# Mutating an antibody Fv against a dinitrogenase iron-molybdenum cofactor protein

The target is a protein annotated as dinitrogenase iron-molybdenum cofactor, from the Terrabacteria group, and the sequence may represent just one domain. The site spans strands, a loop and a helix, with many acidic side chains around a few leucines.

Target sequence: MRYAIAANGSDVAPHFGRCERYVIVDIANGAEVAREELANPGHEPGLLPRLLNEEGVAYVVAGGAGPRAVNLLAEMNMGIFVGISGSIDEAIERIIKGELEPGESTCEH

Starting Fv: VH: EVKLQESGGGLVQPGGSLKLSCATSGFDFSFYAMYWVRQTPEKRLEWVAYIRGVGSSSYYPDTVKGRFTISRDNAKNTLYLQMSRLKSEDTAMYYCARRNKNLALDYWGQGTTVTVSS VL: DIVLTQSPSSLSASLGDTITITCHASQNIYYLLSWYQQKPGNIPKLLIYKASDLHTGVPSRFSGSGSGTGFTLTISSLQPEDIATYYCQQYLSRPRTFGGGTKLEIK

Here is the predicted structure of the unmutated complex.
């Protein structure tokens, strides 16, 4: 299962589309089996969902996302976990344990 | 210093097979997606295969799908391209290339020539 | 498949000139376009990514612009070492595709 974690420094970014980069992790058999980092190419309507879909991402992890972004991800069969904060490593650990829970978005409307 | 070195090219009959290798050094190989790109005698550049890290997805254009297999051995820092059922239109210089974080091919090898001829 | 059409296919220019090369995409690729330089007898080298960002070590006389479907590579103050074929490449969608190339000669 492939996840894209929106990232600023060592932490999960508060906004899916306005982060420094994406940490792309593959989780299989209860373990992280691959990790790659992709620079955020910029914030344009439709760009980031399409880019992440081309990378084979199944789920996005961020503090928040706008409703249009959530809808575009869903149209491409990608899920999203919003309301996620803390370190990237903590988020990965929670994904592995099956304990990642969506919360309220940190993005405004 | 990032280095990529292809080998395994040669002259082969139509329907034949070859396995290309790309030895890499100077970077953490398992963290980078890798490409094979070929240059035809007409100087056209064509993407041939793409592979991600350990347990990773691989992708092919329709022109080679089912005939070519990209693989990697991260313990040996080596990328491979297994080519089978070769056709005259597969005649080209074959390059391996590294994809960077900006999705661009920032390092290319020297290439290895594959000639498919009767 | 996203088709990239380069124009012109070849050109000749004098040392010190400024030239432009265009790349047209058959559909919107945002700014996910890179430019490569291939000098005679050599391997391709990355010049520009994200339509306008210079790769490390590329001289500032190279510049890129455009988004959507229309893109331009500009080379100012042409030098003898700029003799090469230039290729655009899109990386929005699979299959990854290249332009047909533009061969630059210095008179």
């Amino acid at each position: 299962m492939r996840y894209a974690i929106a990232a600023n420094g060592s932490d999960v970014a508060p906004h899916f589309g306005r982060c420094e980069r994406y940490v792309i992790v593959d989780i299989a058999n209860g373990a992280e089996v691959a990790r790659e980092e992709l620079a955020n190419p910029g914030h344009e309507p439709g760009l980031l969902p399409r880019l992440l879909n081309e990378e084979g991402v199944a789920y996005v992890v961020a503090g928040g996302a706008g409703p249009r972004a959530v809808n575009l991800l869903a149209e491409m069969n990608m899920g999203i976990f919003v309301g996620i904060s803390g370190s990237i490593d903590e988020a990965i650990e929670r994904i592995i344990k099956g304990e990642l829970e969506p919360g309220e978005s940190t993005c405004e409307h | 210093e990032v280095k990529l070195q292809e080998s395994g090219g040669g002259l082969v009959q139509p329907g034949g097979s070859l396995k290309l290798s790309c030895a890499t050094s100077g970077f953490d190989f398992s963290f980078y997606a890798m490409y094979w790109v070929r240059q035809t005698p007409e100087k056209r550049l064509e993407w041939v295969a793409y592979i991600r890290g350990v347990g990773s997805s691989s992708y092919y254009p329709d022109t080679v799908k089912g005939r070519f297999t990209i693989s990697r051995d991260n313990a040996k820092n080596t990328l491979y391209l297994q080519m089978s059922r070769l056709k005259s239109e597969d005649t080209a210089m074959y390059y391996c290339a590294r994809r960077n974080k900006n999705l661009a091919l920032d390092y290319w090898g020297q290439g290895t020539t594959v000639t498919v001829s009767s | 498949d996203i088709v990239l059409t380069q124009s012109p296919s070849s050109l000749s220019a004098s040392l010190g000139d400024t030239i432009t090369i265009t790349c047209h995409a058959s559909q919107n690729i945002y700014y996910l376009l890179s430019w490569y330089q291939q000098k005679p007898g050599n391997i391709p080298k990355l010049l520009i990514y994200k339509a306008s960002d210079l790769h490390t070590g590329v001289p500032s006389r190279f510049s890129g612009s455009g988004s959507g479907t229309g893109f331009t590579l500009t080379i100012s103050s042409l030098q003898p070492e700029d003799i090469a074929t230039y290729y655009c490449q899109q990386y929005l969608s699979r299959p990854r595709t290249f332009g047909g190339g533009t061969k630059l000669e210095i008179k």

Numbering runs sequentially along each chain, not by an antibody scheme. Binder residues are labelled VH or VL, and residues without a chain label belong to the target. All structures and outcomes here are computed, and none has been checked by experiment.

Initially, VH R52 and VH R99 form salt bridges with E36 and E55, while VH L103 rests against L38 and L51. VL CDR1 covers P41, E44 and L47, and VL CDR3 meets R50 and E54. Each trial mutates the best design so far, called the template, and is compared with it.

## Trial 1: VH N102Q / VL S93P

This pair is computed to be strongly unfavorable. VH position 102 only grazes A39 with either amide. VL S93 hydrogen-bonds to R50, which proline cannot do without a hydroxyl. The nearby salt bridge from VL R96 to E54 also disappears, so a disturbed VL CDR3 is a plausible cause.

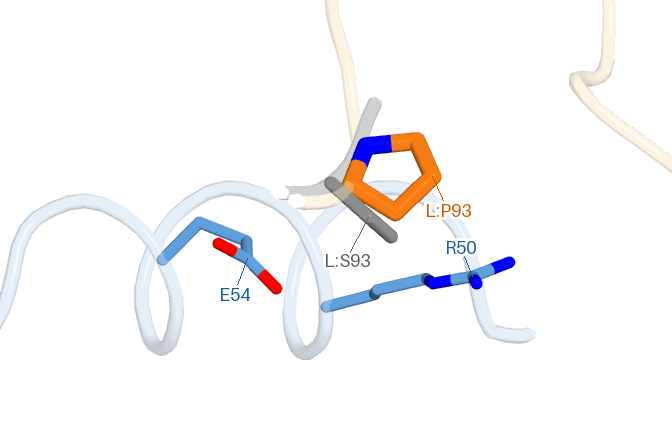
VL S93P near R50 and E54, with the old side chain in gray, the new one in orange and target residues in blue. Only one of the repeated predictions is pictured each time, with dashes for its possible hydrogen bonds; the text goes by what most predictions agree on, which may be fewer bonds.

## Trial 2: VH V54T / VH L103H

The result is a large predicted loss. The variant cannot be docked reliably, so only the old contacts offer clues. VH V54 sits loosely by V33 and A34, whereas VH L103 packs against L38 and L51. A polar imidazole may suit those leucines poorly.

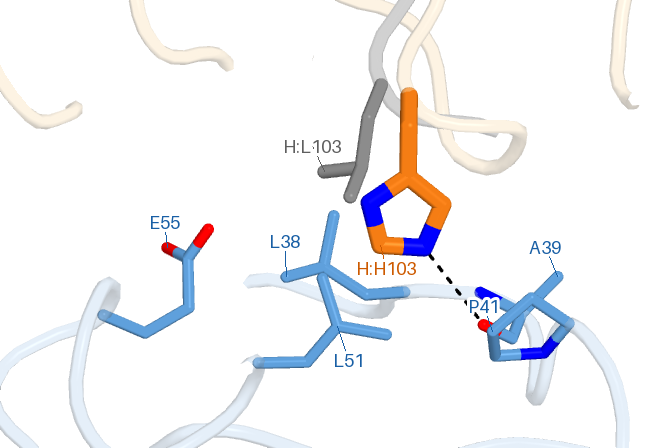
VH L103H among L38, A39, L51 and E55.

## Trial 3: VH L103F / VL R94M

A large loss is predicted here too, with no trustworthy pose. Phenylalanine keeps VH position 103 hydrophobic but may be too bulky between L38 and L51. Methionine removes the charge that pairs VL R94 with E54. Either could be responsible.

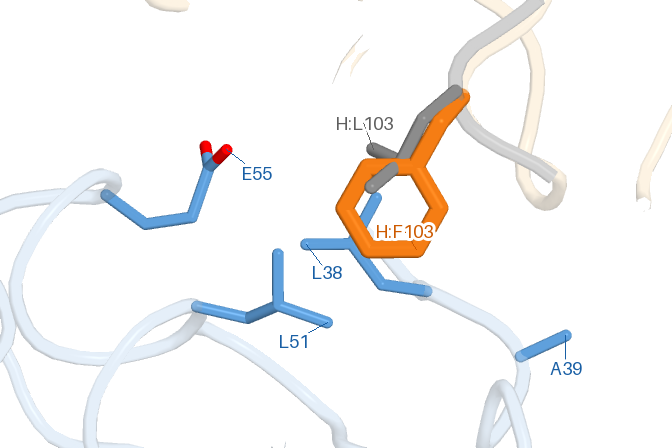
VH L103F beside L38 and L51.

## Trial 4: VH R52M / VL Y31V / VL S93N

Together these are computed to be highly unfavorable, and the binding mode becomes uncertain. Methionine avoids the like-charge approach of VH R52 to R2, but cannot form its salt bridges with E36 and E55. Valine probably falls short of the P41, E44 and L47 surface that VL Y31 covers. The R50 partner, VL S93, changes as well.

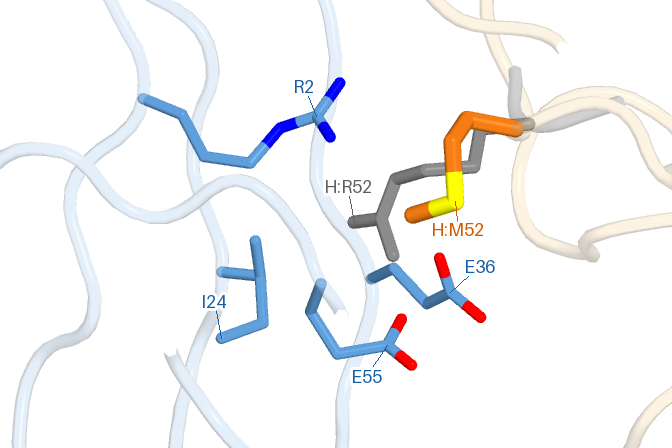
VH R52M near R2, E36 and E55.

## Trial 5: VH K101L / VL S93H

These mutations give a predicted loss. Leucine at VH 101 keeps the backbone hydrogen bond to A39 and packs there, but gives up lysine's packing and salt bridge with E37. Histidine at VL 93 loses the hydrogen bond to R50, and VL R96 switches from E54 to E55. The cost could come from either chain.

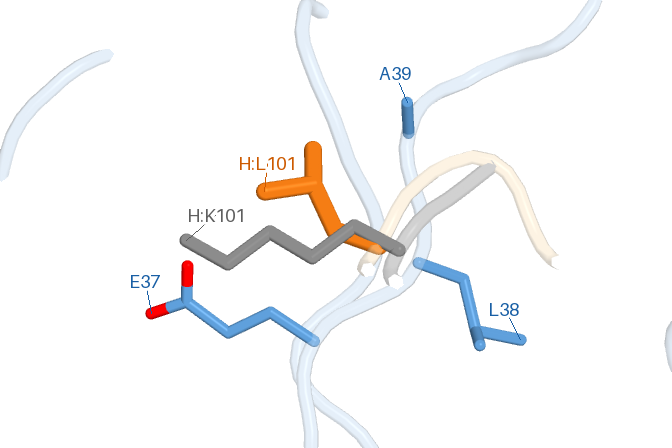
VH K101L alongside E37, L38 and A39.

## Trial 6: VL L32Y / VL A51N / VL R96W

The trio is computed to be very unfavorable and yields no dependable complex. Tyrosine may crowd L47, where VL L32 packs, and tryptophan cannot replace the salt bridge from VL R96 to E54. VL A51 has no stable target contact to lose.

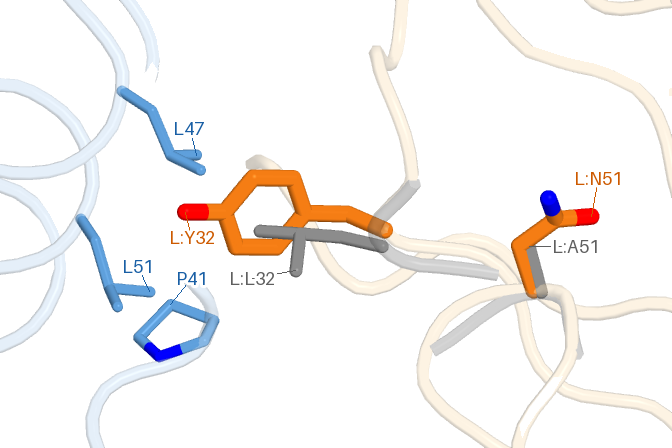
VL L32Y/A51N laid onto the template's pose, near P41, L47 and L51.

## Trial 7: VH V54N / VL Y30R / VL Y31E

This combination brings a large predicted loss, and its placement is unresolved. In the template, both VL tyrosines pack on E44 and L47 and hydrogen-bond to the target loop's backbone. Both rings go at once, and glutamate near E44 could add repulsion. The part played by the peripheral VH mutation is unknown.

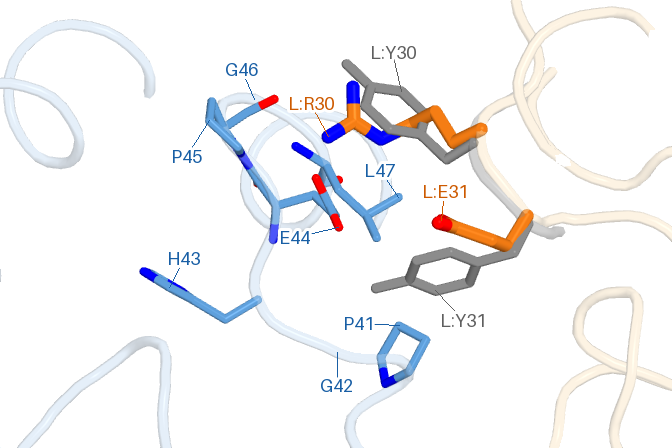
VL Y30R/Y31E laid onto the template's pose, along the stretch from P41 to L47.

## Trial 8: VH V54S / VH K101S

The two serines give a predicted gain and become part of the template. Where valine only brushes the strand, VH S54 hydrogen-bonds to D26 and packs on A34, as suits a small hydroxyl next to a carboxylate. The backbone of neighboring VH G53 now bonds to E36.

VH S101 keeps the backbone bond to A39 and lies against E37 and L38. The E37 salt bridge is gone, so it appears dispensable, although the two mutations' contributions cannot be separated.

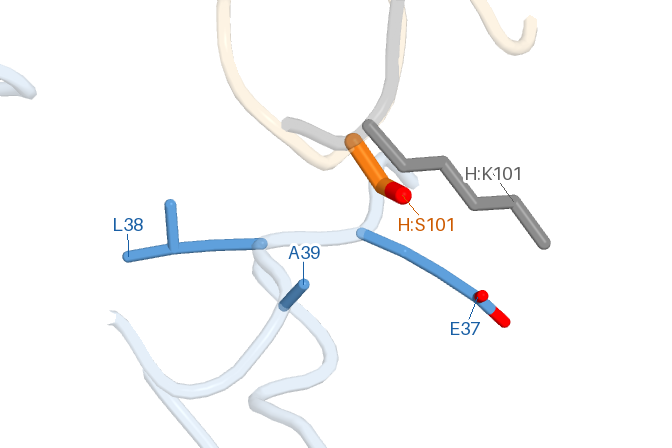
VH K101S next to E37, L38 and A39.

## Trial 9: VH F31S / VH G53A / VH S56N

This set is computed to be favorable, and all three mutations carry forward. VH A53 retains the backbone bond to E36 and adds packing there, plausibly through its methyl group. VH position 31 stays marginal to R35 and E36. Asparagine at VH 56 gives up serine's hydrogen bonds to R2 and D26 and merely skims V33, so the contacts explain the gain only in part.

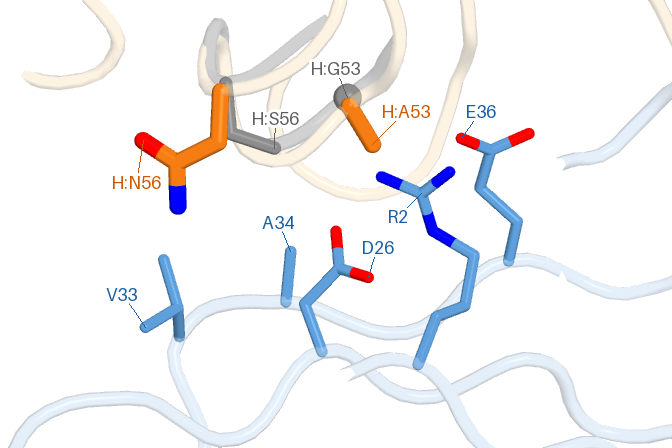
VH G53A/S56N near R2, D26, V33 and E36.

## Trial 10: VH S54T / VL Y91E

The prediction is a large loss. Threonine at VH 54 packs on A34 but loses serine's hold on D26, perhaps because its branch redirects the hydroxyl. VL position 91 hardly reaches L51 with either residue, but glutamate brings negative charge toward an acidic site. VH R99 also loses its salt bridge to E36.

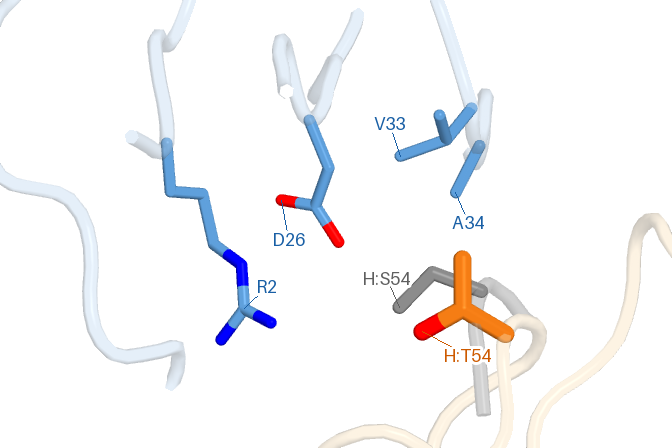
VH S54T near D26, V33 and A34.

## Trial 11: VL Y30K / VL L32I

This pair produces a predicted gain and joins the template. VL K30 preserves tyrosine's packing on E44 and L47 and adds a salt bridge to E44: lysine offers both a hydrocarbon stem and a charged tip. VL I32 stays on L47 but lets go of L51, which VH L103 now contacts. The new charge pair is a likely contributor, though it is not tested alone.

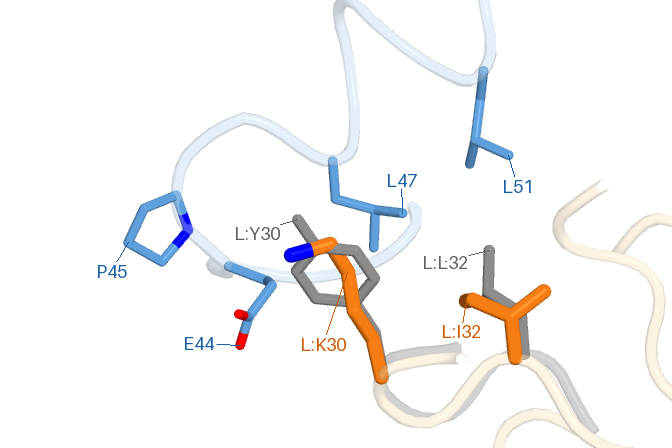
VL Y30K/L32I facing E44, P45, L47 and L51.

## Trial 12: VH R52H / VL L92Y

These are computed to be unfavorable. Histidine at VH 52 hydrogen-bonds to R2 but loses the salt bridges to E36 and E55, and VH A53 also parts from E36. VL Y92 keeps leucine's packing on R50, adds a backbone bond to it and reaches L47. Those additions apparently do not make up for the weaker hold on the glutamates.

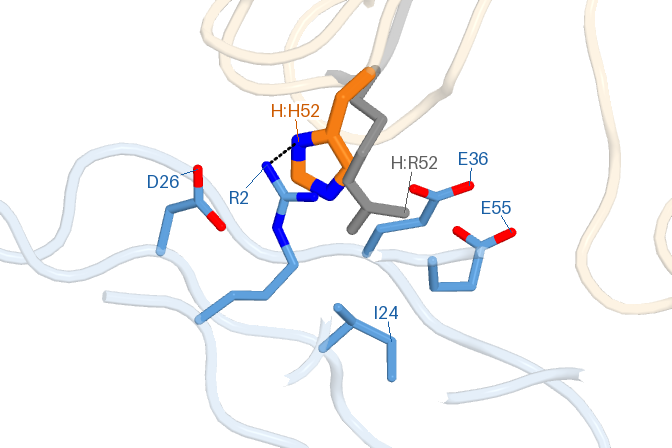
VH R52H between R2, E36 and E55.

## Trial 13: VH A53W / VH Y59Q

A large predicted loss follows, without a credible pose. VH A53 lies directly against E36, where an indole probably has too little room. VH Y59 only skirts R2, E54 and E55, but its replacement may also matter.

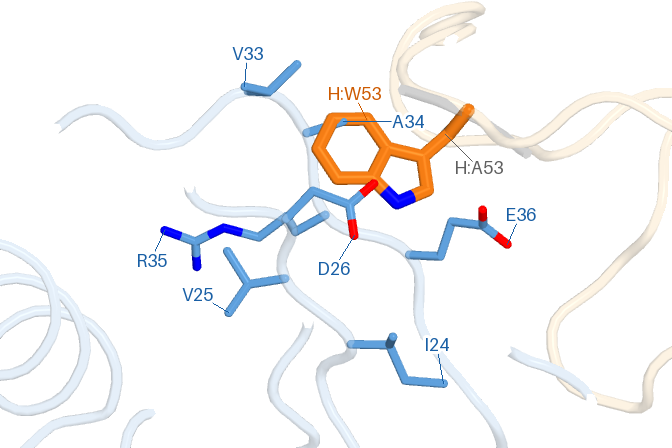
VH A53W laid onto the template's pose, near D26, A34 and E36.

## Trial 14: VH R52K / VH R99N

The double mutation is computed to be strongly unfavorable, and no reliable complex emerges. Both arginines form salt bridges with E36 and E55. Lysine keeps the charge without the broad guanidinium group, while asparagine is short and neutral. This suggests the charged cluster matters, but leaves open whether lysine alone would be tolerated.

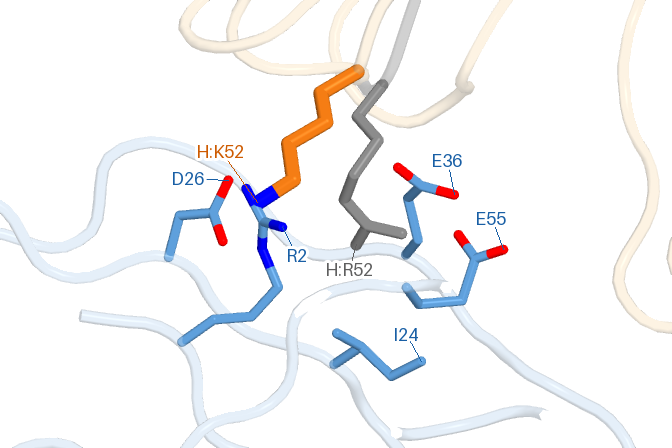
VH R52K laid onto the template's pose, near R2, E36 and E55.

## Trial 15: VH S57Q / VL Y91H

The outcome is a predicted loss. Glutamine at VH 57 keeps serine's hydrogen bond to R2, and histidine at VL 91 loses only a faint touch on E54. VH L103 slips off L51, while VH R52 gains contact with E55 and VL R94 forms a salt bridge with E54. These mixed changes offer no clear explanation.

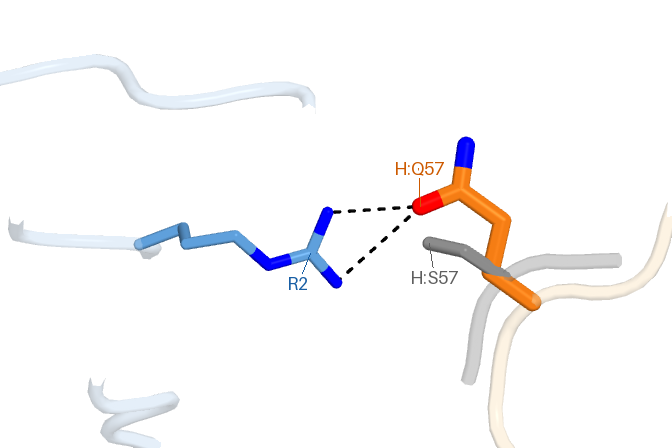
VH S57Q beside R2.

## Trial 16: VH A53V / VL K30R / VL Y91F

The three are computed to be very unfavorable. Valine at VH 53 still packs on E36 but loses the backbone bond, and VH S54 stops packing on D26, hinting that the branch displaces this loop. Arginine at VL 30 keeps lysine's contacts and adds a bond to the P45 backbone. Phenylalanine at VL 91 makes no lasting contact, and lacks a hydroxyl that might matter within the Fv.

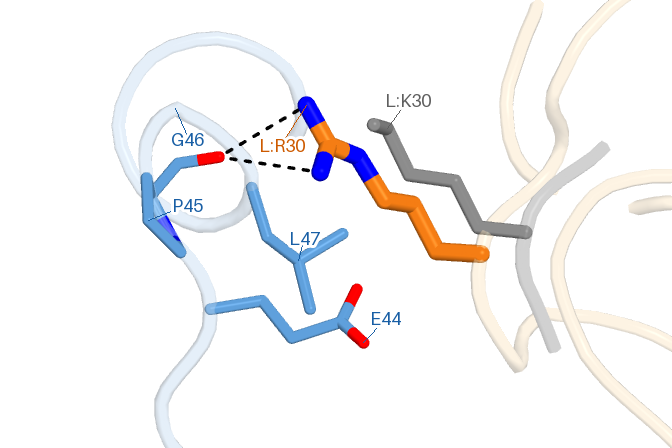
VL K30R near E44, P45 and L47.

## Trial 17: VH R99L / VL K30R

This pairing gives a large predicted loss. Leucine at VH 99 gives up the salt bridges to E36 and E55 and finds no stable partner, the likeliest cause. VL R30 again bonds to E44 and the P45 backbone, but here it leaves L47 and approaches the like-charged R50, which may add to the cost.

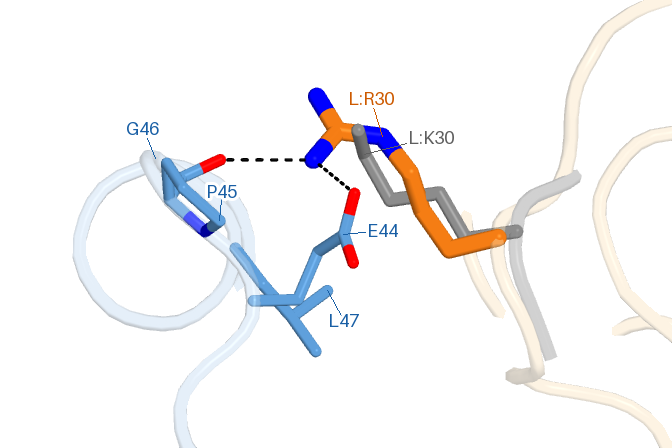
VL K30R in this variant, with E44, P45 and L47.

## Trial 18: VH S57I / VL R96G

The computed effect is strongly unfavorable, with the pose left undetermined. Isoleucine has no hydroxyl to match the bond from VH S57 to R2. Glycine removes the salt bridge from VL R96 to E54 and may loosen VL CDR3.

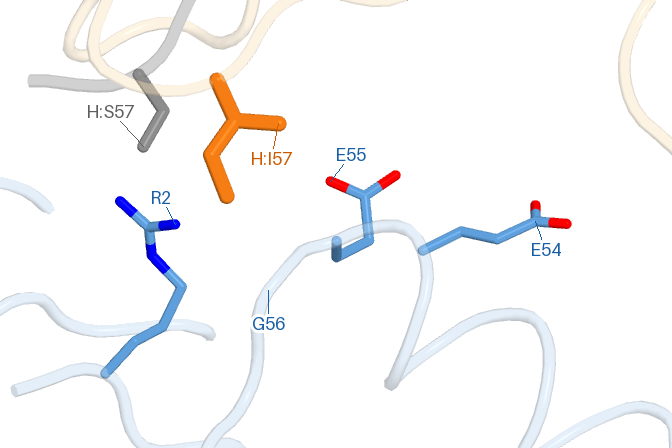
VH S57I near R2, E54 and E55.

## The final design

The best design is the template from trial 11, carrying VH F31S/G53A/V54S/S56N/K101S and VL Y30K/L32I. It shows a large predicted gain over the start, and its interface is modelled with confidence.

Final Fv: VH: EVKLQESGGGLVQPGGSLKLSCATSGFDFSSYAMYWVRQTPEKRLEWVAYIRASGNSSYYPDTVKGRFTISRDNAKNTLYLQMSRLKSEDTAMYYCARRNSNLALDYWGQGTTVTVSS VL: DIVLTQSPSSLSASLGDTITITCHASQNIKYILSWYQQKPGNIPKLLIYKASDLHTGVPSRFSGSGSGTGFTLTISSLQPEDIATYYCQQYLSRPRTFGGGTKLEIK

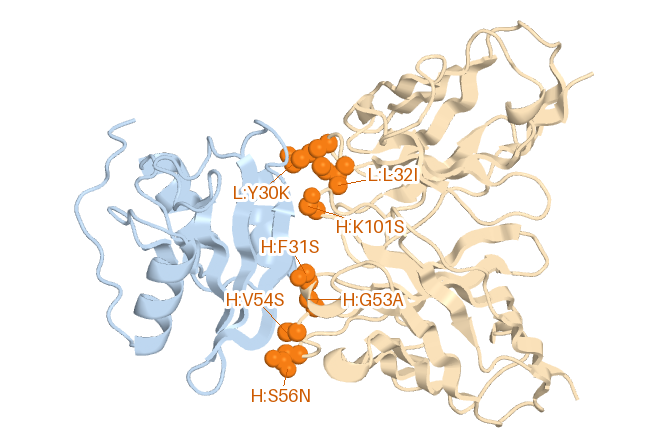
The whole final complex, with the target in pale blue, the binder in pale orange and side chains that differ from the start as orange spheres.

## What this target wants from a binder

Every trial combines mutations, so preferences at single positions are inferences. The predictions favor positive charge facing the glutamates: VH R52 and VH R99 at E36 and E55, VL R96 with VL R94 at E54, and VL K30 at E44. E37 seems not to need a charged partner, and serine serves at VH 101 with the backbone bond to A39 intact.

Along the strands, they favor small residues: VH A53 against E36, VH S54 bonding to D26, and VH S57 bonding to R2. On the helix, VL S93 supplies a hydroxyl for R50 while VL L92 packs against it. The hydrophobic patch is served by VH L103 on L38 and L51, VL I32 on L47, and VL Y31, which covers E44 and L47 and bonds to the P41 backbone.

The predictions argue against removing the interface arginines, putting bulky or branched residues at VH 53 and VH 54, or placing a ring at VH 103. Variants that add glutamate near this acidic surface also fare badly, as do those that replace VL Y91, despite its slight contact with the target.